The target is an acyl-CoA thioesterase from Saccharospirillum sp., or possibly one domain of it. The binder is a nanobody of 114 residues, and both chains are numbered sequentially as shown, without an antibody numbering scheme.

Target sequence: NNAVYQNYLEHCRHEFLLDRGVDFAALARDGINLVVVRAELDYKRSLTSQDEFSIGLNVSMMDRVRFVFEQTVIRHSDKATCLNARIIATALNQRGRPSIPRGLIAQLCR

Starting nanobody: QVQLVESGGGLVQAEGSLRLSCLVSGDVFFMAIMGWYRQAPGKQREFVARIIGGINTKYADSVRGRFTISKDNSKKTLYLQMGSLQPEDTAVYYCRLLDVKPYWGQGTQVTVSS

Structure prediction before any mutation:
Amino acid sequence: NNAVYQNYLEHCRHEFLLDRGVDFAALARDGINLVVVRAELDYKRSLTSQDEFSIGLNVSMMDRVRFVFEQTVIRHSDKATCLNARIIATALNQRGRPSIPRGLIAQLCR
Amino acid sequence: QVQLVESGGGLVQAEGSLRLSCLVSGDVFFMAIMGWYRQAPGKQREFVARIIGGINTKYADSVRGRFTISKDNSKKTLYLQMGSLQPEDTAVYYCRLLDVKPYWGQGTQVTVSS
């Protein structure tokens, strides 16, 4: 079920943001919403419920207002790539316009 | 349809150990992201530990070094080995599975006496 993979990728992005010090309560108070605007997933190999795997994550700026999360799912038993993903995200203000909080780029891209 | 049943809780003296188990039953796609949370009397539910992909673990600061999360996919069971227990660890412990949606167990009580 492909939806399960997206849940795993999202979970890992959320943990990454917390680990980098993103304060979701502060963003909410400032009316800033982090949103995914495009998800590109390449399903290369199936995993079974018994497989062990890791999820890699790298983040960079695509342009002035968009982040790209590059995530991979790697099967432990043979180191095979099972999924590649490019997740494009931005921060929107209350009016739906891109509004990147000061310092957020440095928090995510260090 | 999917059920998580915790067991292994109970009363234990400070510095003691317990091993919690969480049996997963039903039509589950993956058991890839699972964790333990706890809720002490009068407090909000808090994160304890989680495991991703069977190998990537993370722990709350308050339990790091004392608790170990693991799972056995063949038995469809998640474990929490709790050592060096303190009265502050007293709580209801909940198992969580993230699959097509999050699933929670009913909880098991752990009481640590001094």
């Amino acid at each position: 079920n492909n939806a399960v993979y997206q849940n795993y990728l999202e979970h890992c992005r959320h943990e990454f943001l917390l680990d980098r010090g993103v304060d979701f309560a502060a963003l909410a108070r400032d009316g800033i919403n982090l949103v995914v605007v495009r998800a590109e997933l390449d399903y290369k190999r199936s995993l079974t419920s018994q497989d062990e795997f890791s999820i890699g994550l790298n983040v960079s700026m695509m342009d002035r207002v968009r982040f790209v999360f590059e995530q991979t799912v790697i099967r432990h038993s043979d180191k095979a790539t099972c999924l590649n993903a490019r997740i494009i995200a931005t921060a929107l203000n209350q009016r739906g316009r891109p509004s990147i909080p000061r310092g957020l780029i440095a928090q995510l891209c260090r | 349809q999917v059920q998580l049943v915790e067991s292994g809780g109970g009363l234990v003296q400070a510095e003691g150990s317990l091993r919690l188990s969480c049996l997963v039953s039903g039509d589950v796609f993956f058991m890839a992201i699972m964790g333990w949370y706890r809720q002490a009397p009068g407090k909000q539910r808090e994160f304890v530990a989680r495991i991703i992909g069977g190998i990537n673990t993370k722990y709350a600061d308050s339990v790091r070094g004392r608790f170990t999360i693991s799972k056995d996919n063949s038995k469809k069971t998640l474990y929490l080995q709790m050592g060096s227990l303190q009265p502050e660890d007293t709580a209801v412990y909940y198992c969580r599975l993230l699959d097509v949606k999050p699933y929670w167990g009913q909880g098991t009580q752990v009481t640590v006496s001094s």

The site on the target combines a helical stretch from Val4 to Asp19, a strand from Phe53 to Ile55, and loop residues including Asn1, Ser49 to Glu52, and His76. Every structure and binding effect here comes from computation, and none has been measured. Each trial swaps residues in the working design, the best nanobody so far, and is judged against it.

What does p.Gly53Tyr+p.Asp99Val do to the predicted strength of the complex? It weakens it greatly. In the starting nanobody, Gly53 in CDR2 makes a backbone-to-backbone hydrogen bond with target Phe53, while the backbone of Asp99 in CDR3 bonds to target Asn7. The variant finds no dependable pose, and this trial cannot divide the blame between the swaps.

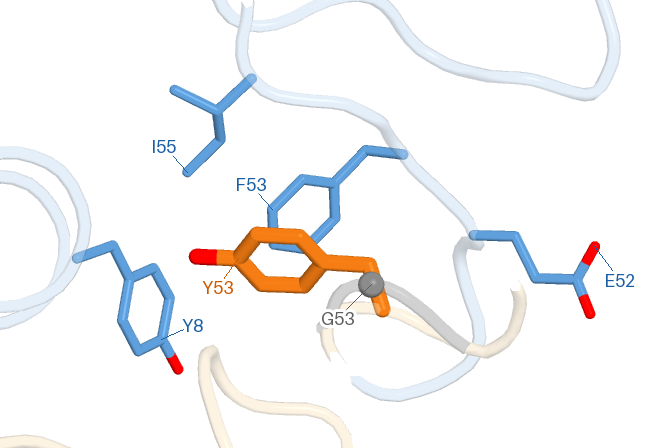
The p.Gly53Tyr swap, laid onto the earlier pose near target Tyr8, Glu52, Phe53 and Ile55, with the old side chain gray, the new one orange and target residues blue. Here and below, any dashes link polar atoms that lie close in one sampled model; only those that persist from model to model count as bonds in the text.

Is p.Ile52Val a predicted upgrade? No, a downgrade. The nanobody's Ile52, in CDR2, only grazes target His11, Cys12, Glu15 and Phe53, yet with valine the docking becomes uncertain. Such light contacts hardly explain the loss; perhaps the extra carbon supports the loop's shape.

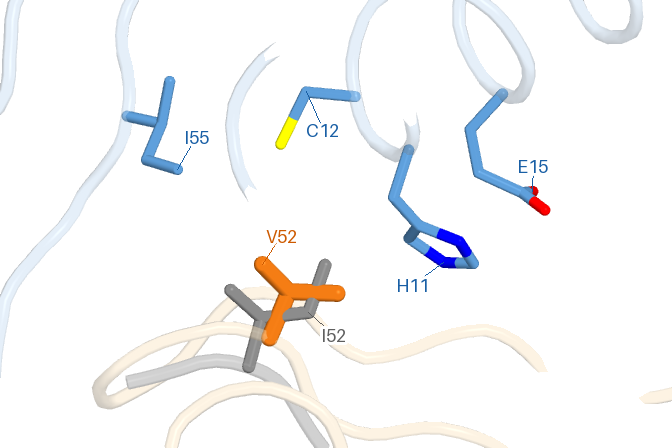
The p.Ile52Val swap beside target His11, Cys12, Glu15 and Ile55.

Can the p.Ile55Val variant be expected to out-bind the working design? No, it ties. At this CDR2 position valine rests against target Glu52 and His76, as isoleucine does, so the shorter branched side chain seems sufficient. Elsewhere, nanobody Phe29 loses touch with target Val4 at no evident cost.

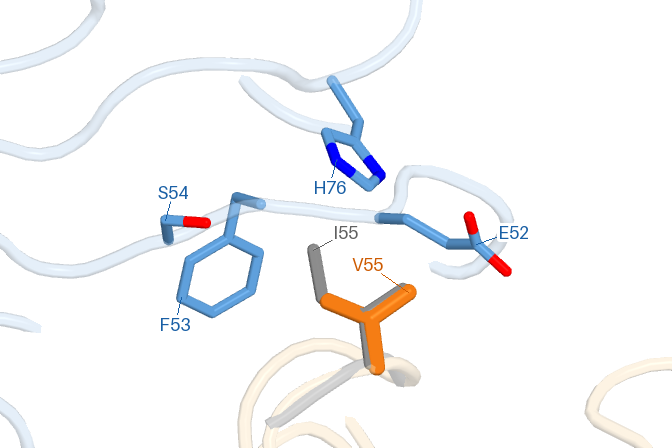
The p.Ile55Val swap with target Glu52, Phe53, Ser54 and His76.

Would you say p.Gly54Arg is predicted to improve on the working design? No, the two are roughly equal. Gly54 in CDR2 only brushes target Glu52, whereas arginine lies against it, forms a salt bridge and adds a hydrogen bond through its backbone. But the nanobody gives up the Gly53 bond to target Phe53 and the packing of its own Ile55. Gains and losses appear to cancel.

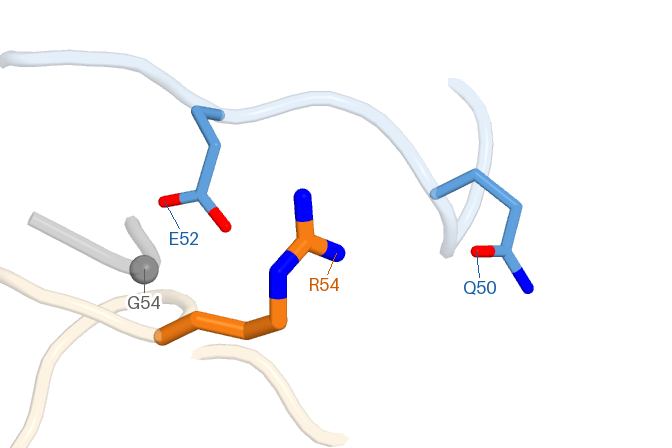
The p.Gly54Arg swap near target Gln50 and Glu52.

Which predicted bin takes p.Gly53Tyr alone: stronger binder, weaker binder or no change? Weaker binder, by a wide margin. Where the nanobody's glycine pairs its backbone with target Phe53, tyrosine leaves no credible pose. This swap therefore needs no help from p.Asp99Val to do the damage.

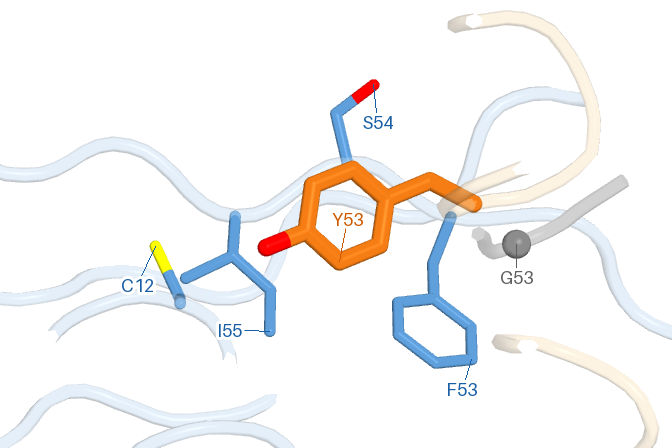
The p.Gly53Tyr swap among target Cys12, Phe53, Ser54 and Ile55.

Put plainly, should we expect p.Arg50Glu to help or harm binding? It harms it badly. Arg50 in CDR2 forms a salt bridge with Glu15 on the target helix, and the glutamate variant cannot be placed reliably. Reversing the charge presumably turns an attraction into a repulsion between two acids.

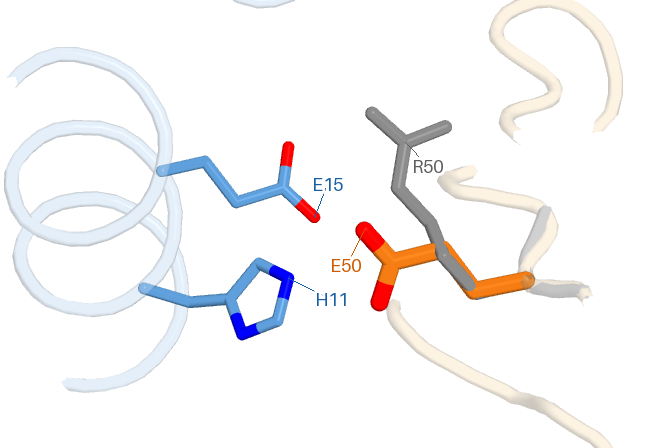
The p.Arg50Glu swap, laid onto the earlier pose beside target His11 and Glu15.

How does p.Arg50Ser+p.Ile55Pro affect the modelled strength of the complex? It weakens it. The nanobody's Ser50, short and neutral, loses the bridge to target Glu15 and finds no lasting partner. Its Pro55 still meets target His76 but leaves Glu52. Either loss could matter.

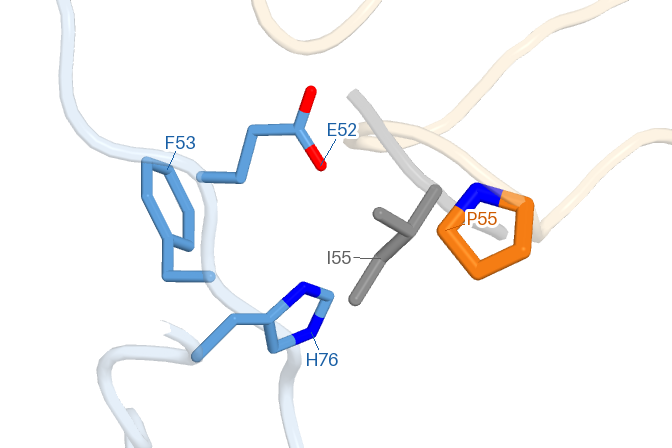
The p.Ile55Pro swap with target Glu52, Phe53 and His76.

Does p.Phe30Trp+p.Arg50Ser count as a predicted upgrade? No, it is a downgrade. Phe30 in CDR1 lies against target Tyr5, Tyr8, Leu47, Thr48 and Ser49. Tryptophan keeps these partners, reaches Val4 and hydrogen-bonds to the Thr48 backbone, while the nanobody's Ser50 only skims target Glu15. The missing salt bridge, shared with the previous trial, is a likely culprit, though neither trial isolates it.

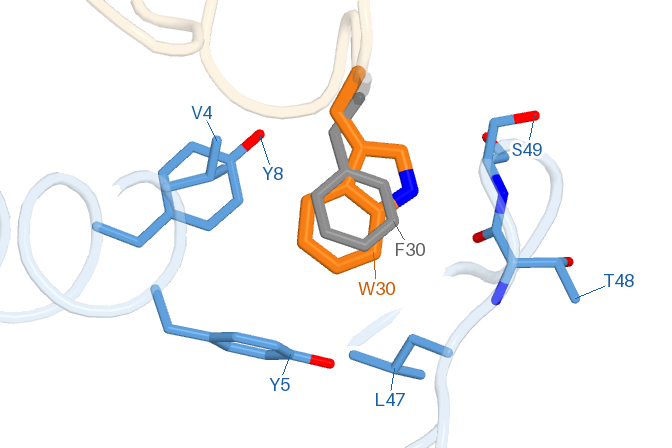
The p.Phe30Trp swap among target Val4, Tyr5, Tyr8, Leu47, Thr48 and Ser49.

Can p.Gly53Ala out-bind the working design in the model? No, it falls far short. Adding just a methyl group to the nanobody residue that bonds with target Phe53 leaves no trustworthy pose. Glycine permits close approaches and backbone angles that other residues resist, and this loop may depend on either.

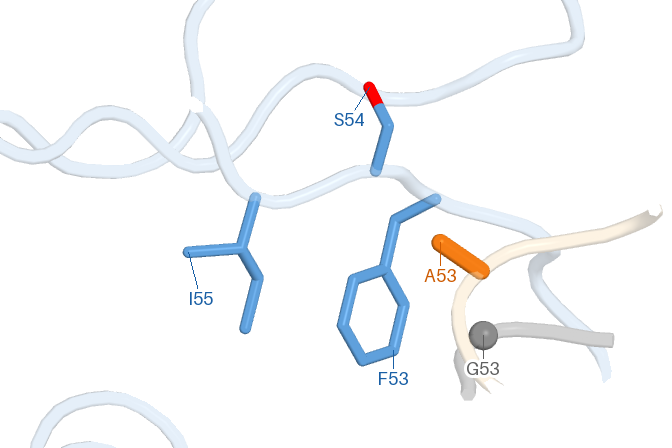
The p.Gly53Ala swap, laid onto the earlier pose near target Phe53, Ser54 and Ile55.

And is p.Phe30His predicted to be an improvement on the working design? Yes, an improvement. Histidine gives up phenylalanine's packing on target Tyr5, Tyr8, Leu47 and Thr48. It instead hydrogen-bonds to the backbones of Thr48 and Asp51 and rests against Ser49 and Phe53, while neighbouring nanobody Phe29 picks up target Tyr5. A target loop with accessible backbone groups may be poorly served by a large, nonpolar ring. His30 enters the working design.

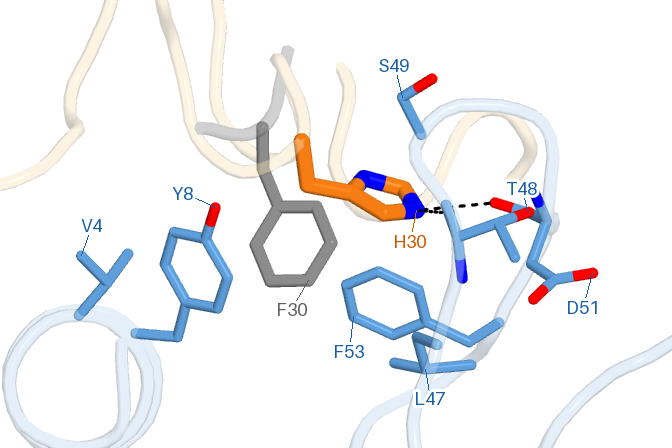
The p.Phe30His swap with target Val4, Tyr8, Leu47, Thr48, Ser49, Asp51 and Phe53.

Where does the prediction put p.Phe29Ser+p.His30Asn: stronger, weaker or unchanged? Much weaker. These CDR1 swaps remove both the ring that covers target Val4 and Tyr5 and the histidine that bonds to the target loop, and no convincing pose remains. Serine is a poor substitute for a hydrophobic ring, but the two effects cannot be separated.

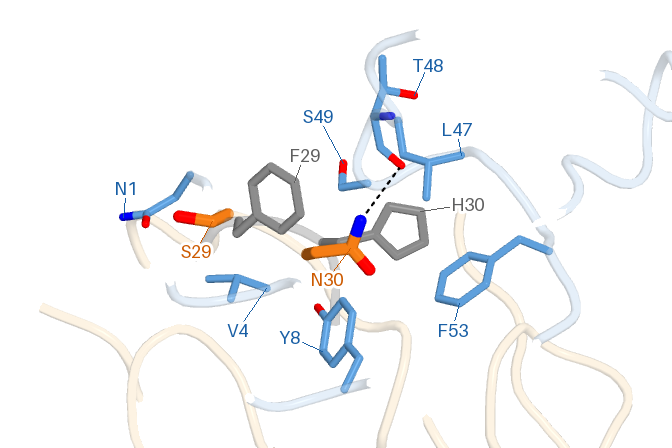
The p.Phe29Ser+p.His30Asn swaps near target Asn1, Val4, Tyr8, Leu47, Thr48, Ser49 and Phe53.

Does p.Gly53Trp+p.Gly54His help or harm predicted binding? It harms it severely. Rings replace the CDR2 glycines that bond to target Phe53 and brush Glu52, and the nanobody no longer docks reliably. Since position 54 tolerates arginine, suspicion falls mainly on position 53, although histidine is untested alone.

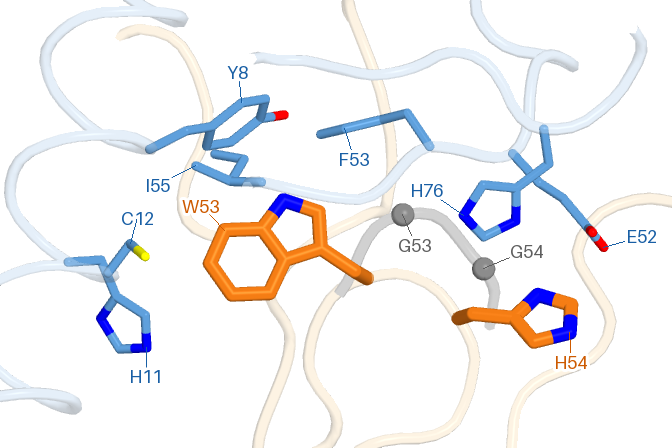
The p.Gly53Trp+p.Gly54His swaps amid target Tyr8, His11, Cys12, Glu52, Phe53, Ile55 and His76.

What does p.Ile33Leu do to the complex's computed strength? Nothing notable. At this CDR1 position both isomers sit against Tyr8 and His11 on the target helix, though nanobody Leu98 slips away from His11. Those rings seem content with either hydrophobic shape. The working design keeps Ile33.

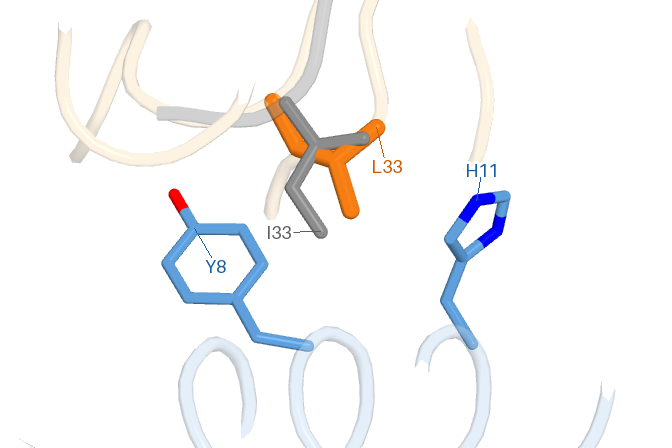
The p.Ile33Leu swap against target Tyr8 and His11.

Is p.Ala32Val+p.Gly53Ala an upgrade, as modelled? No, a steep downgrade. Ala32 in CDR1 nestles against target Tyr8 and Phe53, and nanobody Gly53 bonds to that same Phe53. With both enlarged, the pose is uncertain. Because p.Gly53Ala alone already has this effect, we learn little about valine at 32.

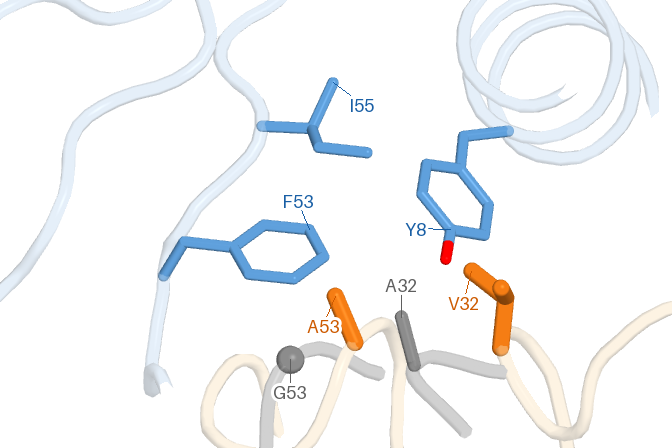
The p.Ala32Val+p.Gly53Ala swaps beside target Tyr8, Phe53 and Ile55.

With His30 now present, is p.Ile55Val predicted to out-bind the working design? No, it ties again. The nanobody's Ile55 here touches target Phe53 as well as Glu52 and His76. Valine lets go of Phe53 only, which suggests that this extra contact contributes little.

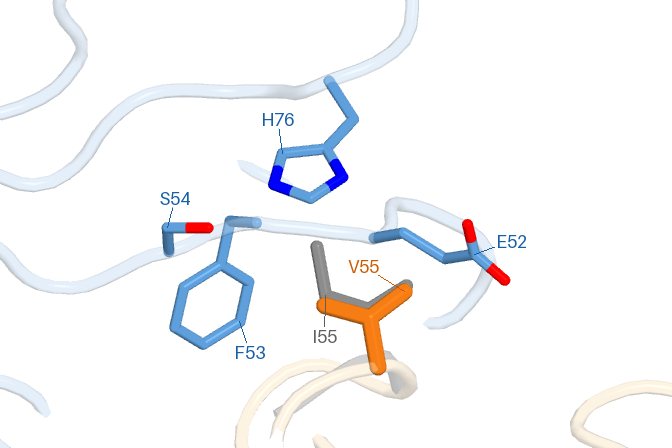
The p.Ile55Val swap near target Glu52, Phe53, Ser54 and His76.

Would you expect p.Gly53Leu+p.Lys58Arg to improve on the working design? No, the prediction is a step backward. In CDR2, Leu53 trades the backbone bond for side-chain packing along target Phe53, Ser54 and Ile55. Arg58 keeps lysine's salt bridge to target Asp19, adds one to Glu15, and leans on Glu15 and Leu18. The nanobody's Ile52 also settles against target Glu15, but its Ile55 loses target Glu52, Phe53 and His76. The new contacts apparently fail to repay what is lost.

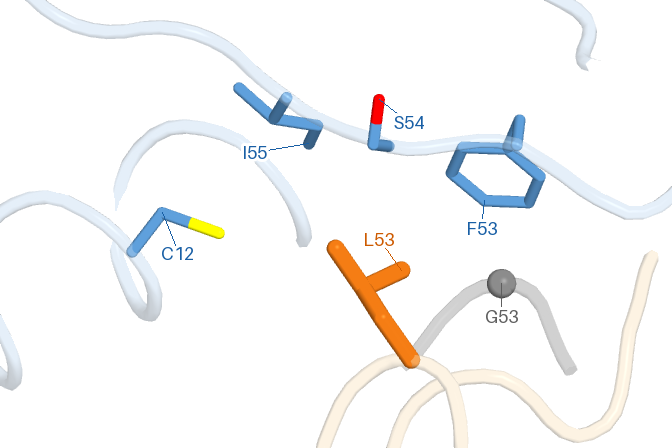
The p.Gly53Leu swap with target Cys12, Phe53, Ser54 and Ile55.

Into which predicted bin does p.Gly53Leu go by itself: stronger, weaker or no change? Weaker binder. Leucine again lies along the target strand, at the cost of the backbone bond and the nanobody's Ile55 contacts. Meanwhile nanobody Ile52 gains target His11 and Glu15, and His30 bonds to the target Ser49 backbone. Leucine thus suffices for a loss, leaving the value of Arg58 open. It also fares better than alanine does, so size alone cannot explain position 53; glycine's backbone geometry is the likelier requirement.

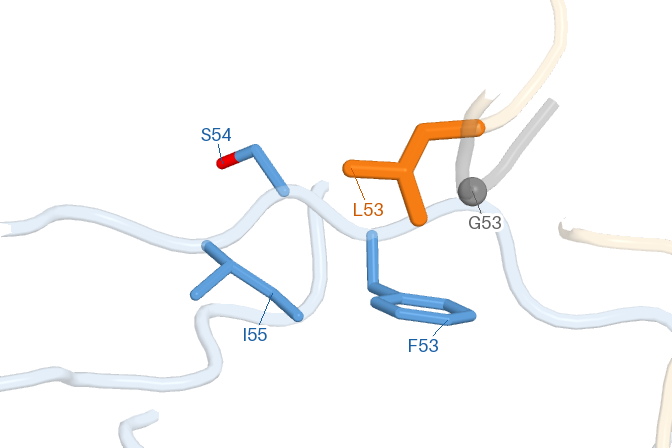
The p.Gly53Leu swap alongside target Phe53, Ser54 and Ile55.

In plain terms, is p.His30Gly+p.Ile33Leu predicted to help or harm binding? It helps. The nanobody's Gly30 gives up histidine's hydrogen bonds and packing, and only brushes target Ser49. Framework Asn73 also loses a bond to the Ser49 backbone, while Leu33 holds target Tyr8 and His11 as isoleucine does. The contacts do not explain the gain. Since p.Ile33Leu alone changes little, glycine probably contributes, perhaps by letting CDR1 settle with less strain, but it may need the leucine. Both swaps join the working design.

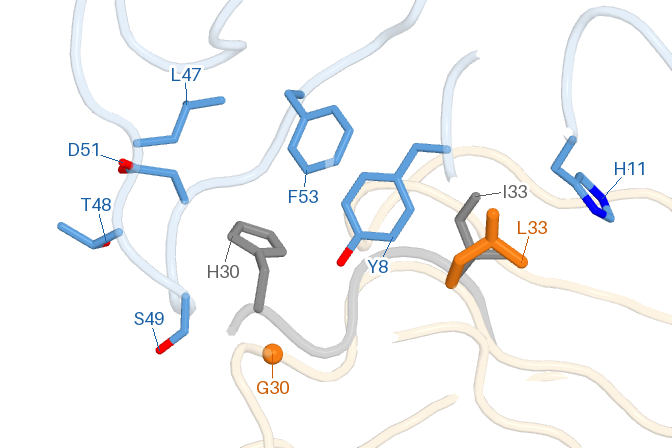
The p.His30Gly+p.Ile33Leu swaps with target Tyr8, His11, Leu47, Thr48, Ser49, Asp51 and Phe53.

What does p.Gly53Tyr do to the predicted strength of this updated complex? It weakens it sharply. Once more, replacing the nanobody glycine that bonds to target Phe53 leaves no reliable pose. The changes in CDR1 have not made CDR2 any more tolerant of tyrosine.

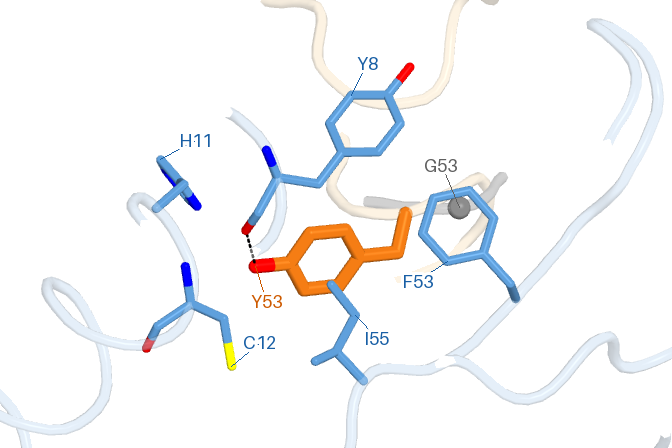
The p.Gly53Tyr swap among target Tyr8, His11, Cys12, Phe53 and Ile55.

The best design overall carries p.Phe30Gly+p.Ile33Leu relative to the starting nanobody. It is predicted to bind far better than the start, although confidence in its modelled interface is only moderate.

Final nanobody: QVQLVESGGGLVQAEGSLRLSCLVSGDVFGMALMGWYRQAPGKQREFVARIIGGINTKYADSVRGRFTISKDNSKKTLYLQMGSLQPEDTAVYYCRLLDVKPYWGQGTQVTVSS

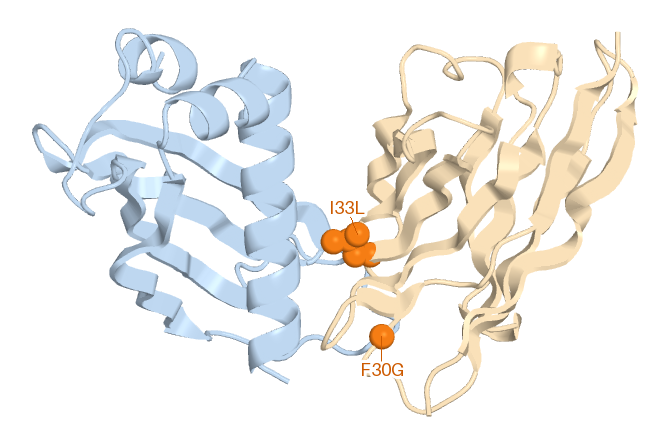
The whole final complex, with the target pale blue, the nanobody pale orange and the side chains that differ from the start shown as orange spheres.

So what does this target want from a binder? Along its helix, the predictions favor hydrophobic cover: nanobody Phe29 on target Asn1, Val4 and Tyr5, Ala32 between target Tyr8 and Phe53, and leucine or isoleucine at 33 on target Tyr8 and His11. In CDR3, Leu98 meets target Asn7 and His11, Val100 meets target Val4, and the backbones of Asp99 and Val100 bond to target Asn7, though none of these CDR3 residues is tested alone. The helix's acidic end is matched by positive charge, with nanobody Arg50 facing target Glu15 and Lys58 facing target Asp19.

At the target strand, the predictions favor glycine at nanobody position 53, bonded backbone to backbone with target Phe53, to whose backbone nanobody Asn56 also bonds in the final design. They prefer isoleucine to valine at nanobody position 52, and accept either at 55, against target Glu52 and His76. Position 30 seems to need no large ring: histidine outdoes phenylalanine, and glycine paired with Leu33 does better still.

The predictions argue against replacing the nanobody's Gly53, against removing or reversing the charge at 50, and against trading residues 29 and 30 together for small polar ones. They also warn against judging a swap by its added contacts, since the design they favor most gets there while giving some up.